Substitutions in a minibinder against a Spirochaetales beta-ketoacyl synthase-like protein

The target was a beta-ketoacyl synthase-like N-terminal domain-containing protein from Spirochaetales.

Target sequence, possibly one domain of the protein: MSGGICVSHTTAWAPGLVTPDDWKQWARGGKEIARTNDAPKLEYTDPLFRRRLSQISRMTIQVVHDELEKSNCGRTIRQVFVSCRGELAREFSVSKMLIEDKAVLPASFSLSVFNTPIALATLAFALHGGYTVMFPSKGNFRDAFAGACAPVLSGSEEQIMLVYADELPVEEYSGLRTESCIPFAFAALISAEPGTGISLTDMEDVPQEPATFLKQIILKDTSF

Starting minibinder sequence: MTFEEIIENADPAIVALLRRIRRQVLQNDGKISDEAFEELKRFKDSVEDISVPIVLFQHYVFGN

The two are predicted to dock like this:
């Protein structure tokens, strides 16, 4: 017996949007995310831990931090991480080292993989529930979202933490650096209907773009 | 070109090279062979659109 899901406790971070009113203006089209490499300061983490982290990893850690604070969910919650482009800046740096130096530091390679942002968040906050990563086919957020919801709909998980993040592509990626490539991240709790938050009964109503999805959530969420 | 078009149109010889590079990096403490390095430099020099090698590296070397 299938049902819908509920989205609750949404947190978000983006360059140039600070207050809840900033986010509401963005959702209404009255304000834009800044297309810059600005990133969260992560003052609650060990300075050595946060040194030299990428924009996407910093944003991922920030929205997970804010989610844990806002929802008070336990450290055994399962996470699903969605990203369309992953650690592009680190991957570019590593590929350049291979082309120039015939070698890379193993640690640099390890930090360039697709799961790095969520893996660092789990280390930062001692999360023990495990995570999966999803790379949406052709950038279709709806497909990744449907996959993320499956454990909740089947009853194998009471709730999951959904985390989305993408960073601003480096300038060398001119073919990937379009106006729609904005840097932002968000996290939310997903549970089965009936529940707390915004009900999503039909997966076909979920947008294909993560920014459009977040805008819809913000406009419906009176507590955002 | 889209991400999917780049992957679908990739030269099989380049795909084999990138898979070999990933294997060598993982097995040899981050190092690749002279043969792989020279093939990689030739591939880099042969493309006009840097997006193509970047996408292929992301897919075949970094483990998507």
């Amino acid at each position: 017996m299938s049902g819908g899901i509920c989205v609750s406790h949404t947190t978000a971070w983006a360059p140039g949007l600070v207050t809840p009113d900033d986010w509401k203006q963005w959702a209404r089209g009255g304000k834009e995310i800044a297309r810059t490499n600005d990133a969260p300061k992560l003052e609650y983490t060990d300075p050595l831990f946060r040194r030299r982290l990428s924009q996407i990893s910093r944003m991922t850690i920030q929205v997970v931090h804010d989610e844990l604070e806002k929802s008070n969910c336990g450290r055994t919650i399962r996470q699903v991480f969605v990203s369309c482009r992953g650690e592009l800046a680190r991957e570019f740096s590593v590929s350049k080292m291979l082309i120039e130096d015939k070698a890379v530091l193993p640690a640099s390679f390890s930090l360039s993989v697709f799961n790095t942002p969520i893996a660092l968040a789990t280390l930062a906050f001692a999360l023990h529930g495990g995570y999966t990563v999803m790379f949406p086919s052709k950038g279709n957020f709806r497909d990744a979202f449907a996959g993320a919801c499956a454990p909740v709909l089947s009853g194998s998980e009471e709730q999951i933490m959904l985390v989305y993040a993408d960073e601003l592509p480096v300038e060398e990626y001119s073919g990937l650096r379009t106006e729609s490539c904005i840097p932002f991240a968000f996290a939310a709790l997903i549970s089965a209907e009936p529940g707390t938050g915004i009900s999503l009964t039909d997966m076909e109503d979920v947008p294909q773009e993560p920014a459009t999805f977040l805008k819809q959530i913000i406009l419906k969420d009176t507590s955002f | 070109m889209t991400f999917e078009e780049i992957i679908e149109n990739a030269d099989p010889a380049i795909v084999a090279l990138l898979r070999r590079i990933r294997r060598q990096v993982l097995q040899n403490d981050g190092k690749i062979s002279d043969e792989a390095f020279e093939e990689l430099k030739r591939f880099k020099d042969s493309v006009e659109d840097i997006s193509v090698p970047i996408v292929l590296f992301q897919h075949y070397v970094f483990g998507n």

All structures and binding effects described here were inferred by computation, and none was measured.

Trial 1 introduced L26V+Q58K into the starting design, which served as the first template. Binding-wise, the variant was predicted to be essentially unchanged. Binder L26, in helix 2, had rested against target F109, whereas the shorter valine made no steady contact. In helix 4, binder Q58 had hydrogen-bonded to target E91 and to the backbone of R85. Lysine kept the backbone bond, formed a salt bridge with E91 and touched L88. Elsewhere, binder F3 moved from target F135 to L176, and binder S51 and F57 reached target L176 and L98, respectively. Gains and losses may have cancelled, and neither substitution was kept.

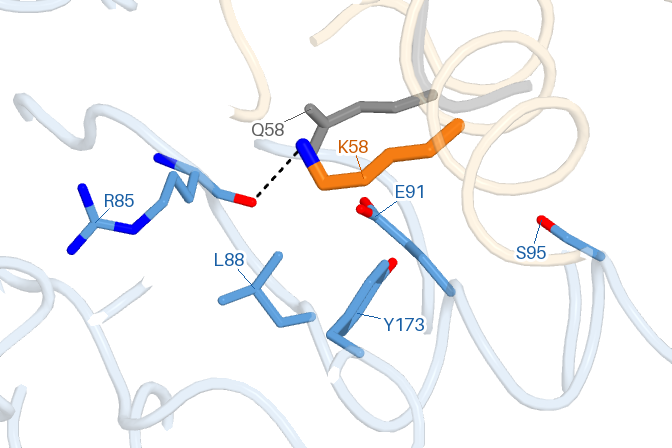
Q58K with target R85, L88, E91, S95 and Y173, showing the old side chain in gray, the new one in orange and the target residues in blue. Dashes in these pictures mark polar contacts in a single prediction; the text goes by what most predictions agree on, which may be fewer bonds.

Trial 2 tested F62E. With this substitution, the binder was expected to bind far less tightly. Binder F62, in helix 4, had lain against target E91, V94, F109 and S112. The variant could not be placed reliably on the target, so its contacts were unknown. A carboxylate probably suited this site poorly, since it would have to shed water beside V94 and F109 while approaching the like charge of E91. The template kept F62.

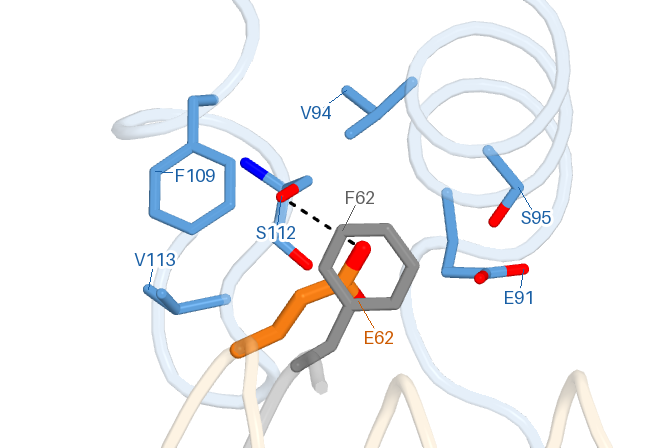
F62E with target E91, V94, F109 and S112.

Trial 3 combined I50G+F62Y, and predicted binding strength seemed far lower than for the template. Binder I50, also in helix 4, had only grazed target E172, while F62 occupied the patch around target V94 and F109. No dependable bound arrangement emerged. Glycine tends to destabilize helices, and the tyrosine hydroxyl needs extra room and a polar partner. Either could have been responsible, and both were dropped.

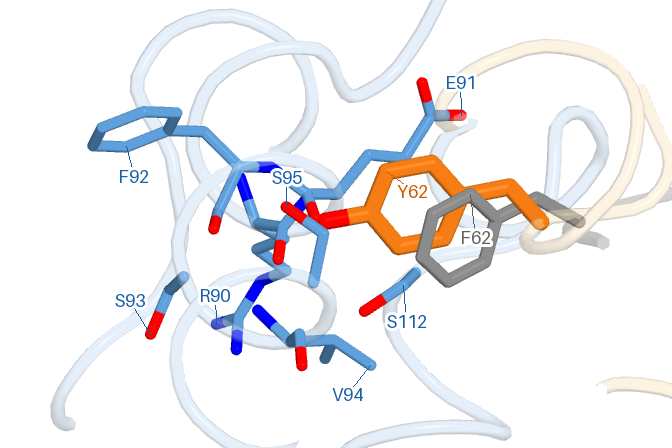
F62Y, with the variant laid onto the template's pose, near target E91, V94, S95 and S112.

Trial 4 made I32E, and binding was predicted to be severely impaired. Binder I32, in the loop between helices 2 and 3, had nestled against target L98 and K102 and shared a backbone-to-backbone hydrogen bond with K102. The variant's position on the target was uncertain. Although glutamate could in principle pair with that lysine, the result suggested that nonpolar packing mattered more here, perhaps because it held the loop in place for the backbone bond. I32 stayed.

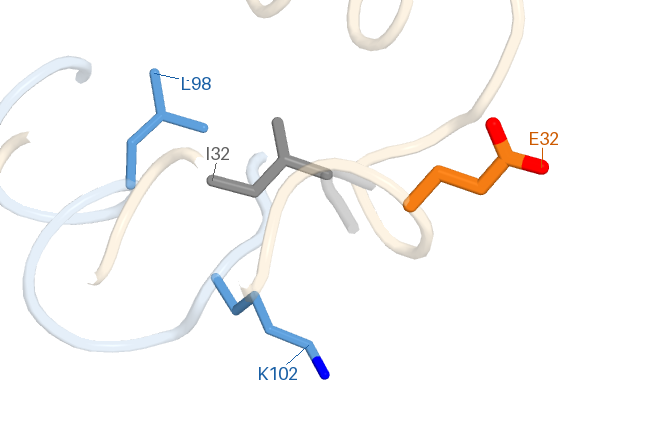
I32E, with the variant superimposed on the template's pose, beside target L98 and K102.

Trial 5 introduced L40R, with which the binder was expected to bind much less tightly. Binder L40, in helix 3, had met L98 and I99 on a target helix, making a wholly aliphatic contact. The arginine variant gave no trustworthy model of the complex. A long, charged side chain was probably hard to accommodate against these hydrophobic residues, and the template retained leucine.

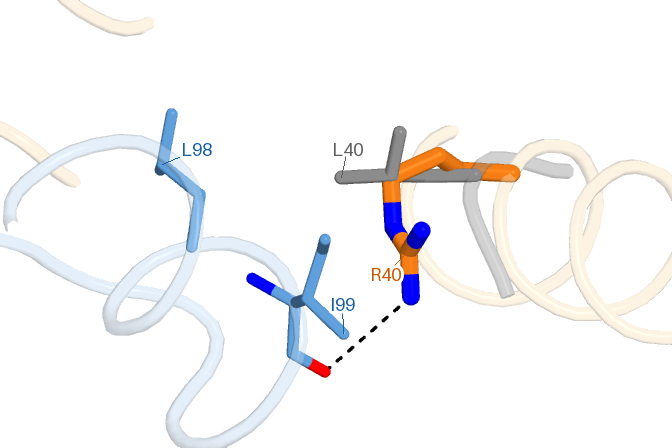
L40R beside target L98 and I99.

Trial 6 paired L40E+Q58I. Computed binding strength seemed far below that of the template. The variant had no well-defined placement, leaving only the old contacts to reason from. Glutamate at binder position 40 would have set a charge against target L98 and I99, while isoleucine at 58 could not have made the side-chain hydrogen bonds to target E91 and the R85 backbone. The two effects could not be separated, and neither substitution was carried forward.

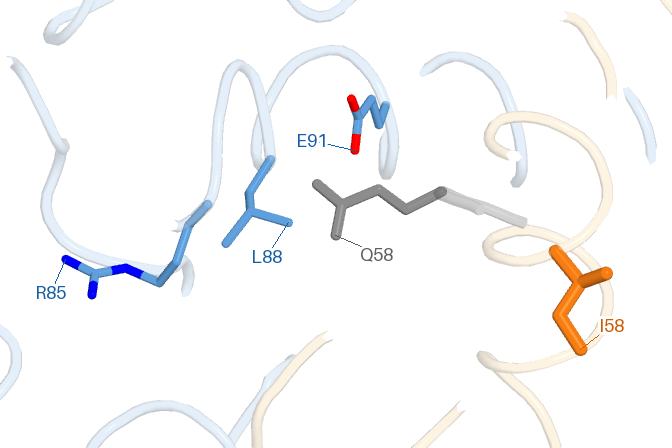
Q58I, with the variant laid onto the template's pose, near target R85, L88 and E91.

Trial 7 tested D29V+K44L. Binding-wise, this variant was modelled as impaired. Binder loop residue D29 had only brushed target V104 and P106, and binder K44, in helix 3, had leaned on target I99. How the variant sat on the target remained unresolved, and the sparse earlier contacts did not explain the loss. Valine may have suited the loop's shape less well than aspartate, or the lysine's charge may have mattered. The template stood.

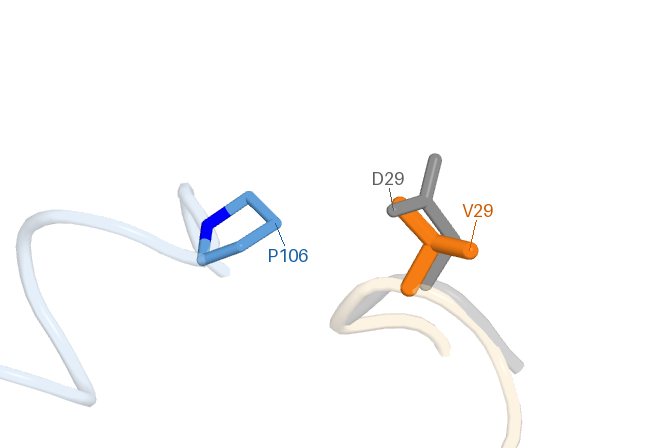
D29V beside target P106.

Trial 8 made F3R+S51E. With this pair, the binder was expected to bind more tightly. Binder F3, in helix 1, had packed against target F135. Arginine preserved that contact and added hydrogen bonds to the backbones of target C84 and F135, while its own backbone bonded to S137. Binder S51, in helix 4, had scarcely reached target L176, and E51 had no steady partner in this model. The contacts pointed toward arginine, which can pack with its stem and donate hydrogen bonds with its tip, but neither substitution was tested alone. Both entered the template.

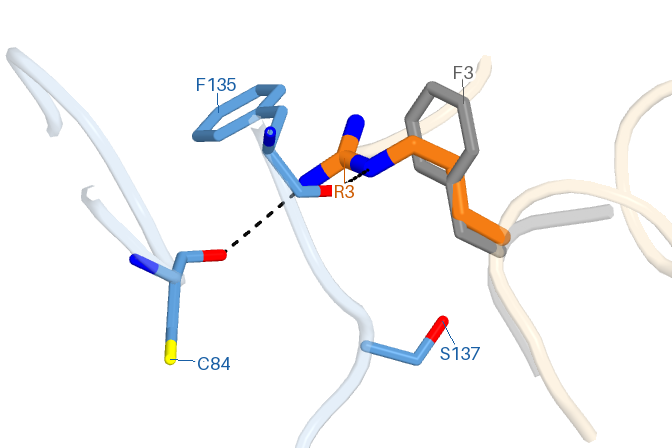
F3R, with the old binder laid onto the new pose, near target C84, F135 and S137.

Trial 9 introduced F62L, and predicted binding strength seemed far higher than for the updated template. Leucine kept the contacts with target E91, F109 and S112 but gave up V94. Other contacts shifted too: binder K44 gained a hydrogen bond to target S95, binder I54 and F57 settled against target E91, and binder Q58 lost its hydrogen bond to E91 and its contact with target F135. A smaller side chain that was still hydrophobic may have let helices 3 and 4 seat better on the target. F62L was carried forward.

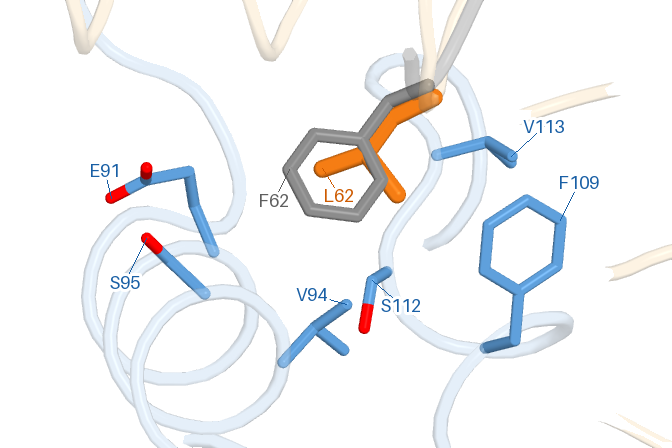
F62L with target E91, V94, F109 and S112.

Trial 10 tested Q58M, and binding was computed to be strongly impaired. Binder Q58 had still hydrogen-bonded to the backbone of target R85. Methionine replaced that bond with packing against target E91 and F135. Binder I54 lost its contact with E91, although binder R3 gained a bond to the F135 backbone and binder N64 engaged target V113 and F114. The added contacts apparently could not make up for taking a polar partner away from the R85 backbone. Q58 remained.

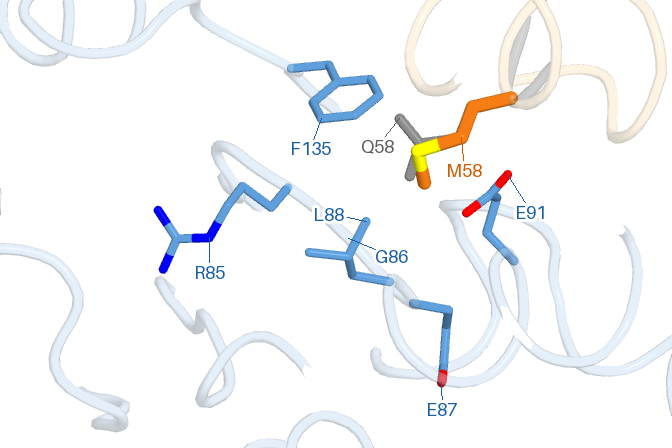
Q58M with target R85, L88, E91 and F135.

Trial 11 combined V25Y+I54N. With these substitutions, the binder was expected to bind far less tightly. Binder V25, in helix 2, had touched target F109, and binder I54, in helix 4, had lain against target E91 and Y173. No reliable complex was obtained. Tyrosine may have been too bulky for the first site, or asparagine too polar for the second, but the trial could not distinguish these explanations. Both were discarded.

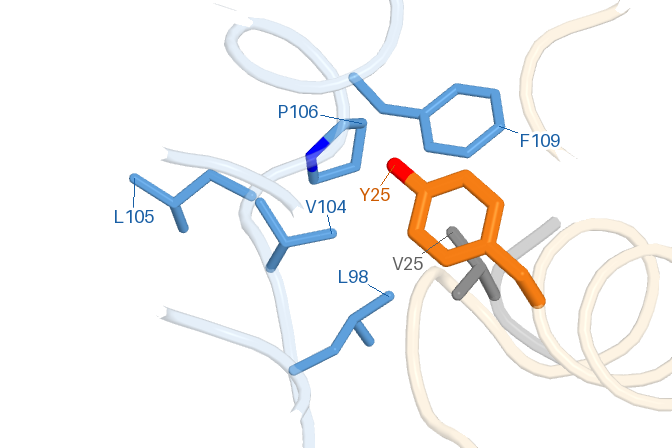
V25Y with target L98, V104, P106 and F109.

Trial 12 made F37A, and modelled binding strength seemed higher than for the template. Binder F37, in helix 3, had spanned target L98, I99 and K102, whereas alanine touched only K102. Binder V25 now reached target L98, and binder K44 formed a salt bridge with target E91. Binder L26 and K31 lost their contacts with target F109 and A103, respectively, and the salt bridge from binder D34 to K102 gave way to simple packing. Removing the ring may have let the surrounding surfaces fit together better. F37A joined the template.

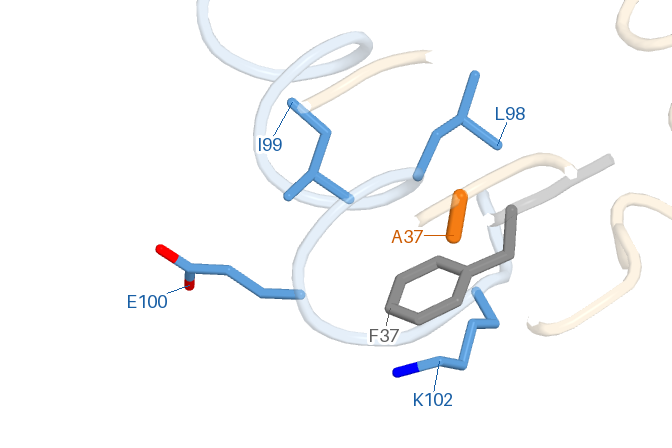
F37A with target L98, I99, E100 and K102.

Trial 13 changed the same position with A37I. Binding-wise, the variant was predicted to be greatly impaired. Isoleucine kept the contact with target K102 and added I99. Binder K31 regained target A103 and the binder D34 salt bridge returned, but binder I32 lost its packing against K102, and binder K44 exchanged its salt bridge with target E91 for contact with I99. This partly resembled the arrangement seen with phenylalanine, suggesting that bulk at position 37 forced a less favorable fit. Alanine was retained.

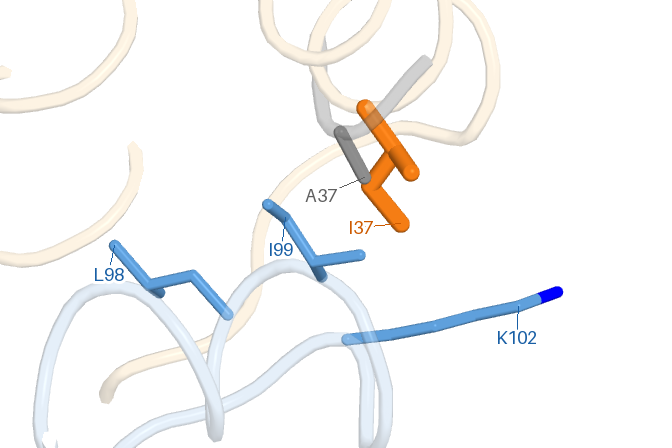
A37I with target L98, I99 and K102.

Trial 14 introduced D34E, with which the binder was expected to bind about as tightly as before. Both aspartate and glutamate at this helix 3 position rested against target K102. Elsewhere, binder E4 lost a hydrogen bond to target S137. With the charge preserved and a flexible lysine as partner, the extra methylene probably made little difference. The template kept D34.

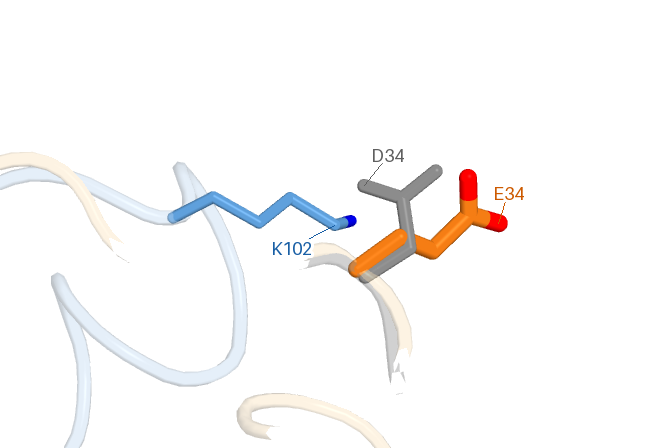
D34E beside target K102.

Trial 15 tested Q58K alone, and predicted binding strength seemed lower than for the template. Lysine preserved the hydrogen bond to the backbone of target R85 but packed against E91, where glutamine had touched F114. Binder I54 lost contact with target L88, and binder E4 lost its bond to target S137. The salt bridge to E91 seen in trial 1 did not appear. That trial had included L26V and used an earlier template, so the effect of lysine may have depended on its surroundings. Q58K was not adopted.

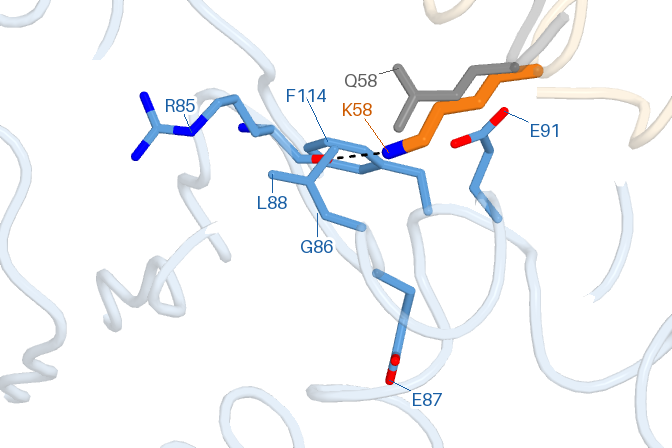
Q58K with target R85, L88, E91 and F114.

Trial 16 made K41L, and binding was computed to be roughly unchanged. Binder K41, in helix 3, had lain against target I99, and leucine did the same, suggesting that this contact needed only an aliphatic surface. The hydrogen bond from binder E4 to target S137 and the salt bridge from binder K44 to target E91 disappeared without evident net cost. The template kept K41.

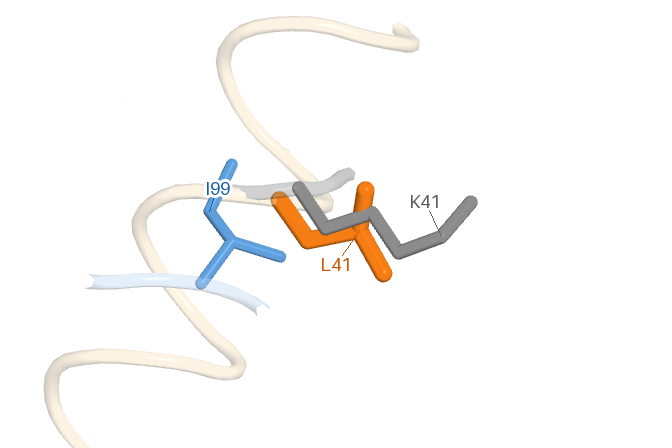
K41L beside target I99.

The best design in the series was the template from trial 12, carrying F3R+F37A+S51E+F62L. It was predicted to bind far more tightly than the starting design, and its interface was modelled with confidence.

Final minibinder sequence: MTREEIIENADPAIVALLRRIRRQVLQNDGKISDEAAEELKRFKDSVEDIEVPIVLFQHYVLGN

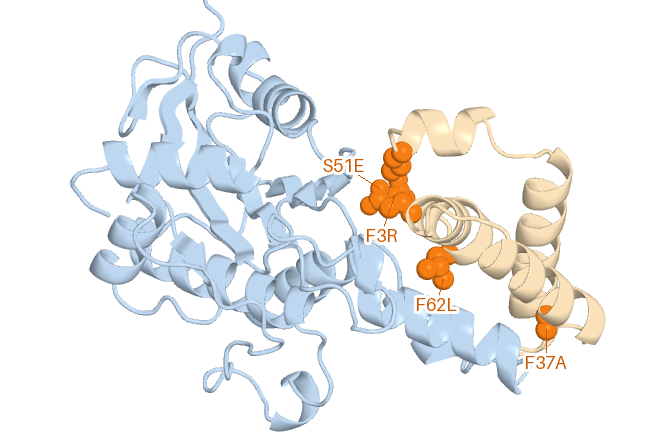
The whole final complex, with the target in pale blue, the binder in pale orange and the side chains that differ from the start as orange spheres.

Overall, the predictions favored a binder that covered target V94, L98, I99 and F109 with hydrophobic side chains of suitable size. Binder V25, I32, L40, F57, V61 and L62 supplied that surface, and I50 and I54 extended it toward target L88, Y173 and L176. Single substitutions supported the importance of positions 32, 40 and 62, while the case for the others rested on paired substitutions or modelled contacts alone. Smaller residues were preferred at two sites: leucine over phenylalanine at 62, and alanine over phenylalanine or isoleucine at 37.

Around this core, the predictions favored hydrogen bonds to the target backbone. Binder G30 and I32 paired with target V104 and K102, respectively, and glutamine, bonded to target R85, was the preferred residue at binder position 58. Binder R3 and E51 were favored as a pair, with R3 against target F114 and F135 and E51 forming a salt bridge with target R85 in the final model. Binder positions 34 and 41 tolerated glutamate and leucine, respectively. The predictions argued against the charged residues tried at 32, 40 and 62, bulk at 37, and methionine or, in the final template, lysine at 58.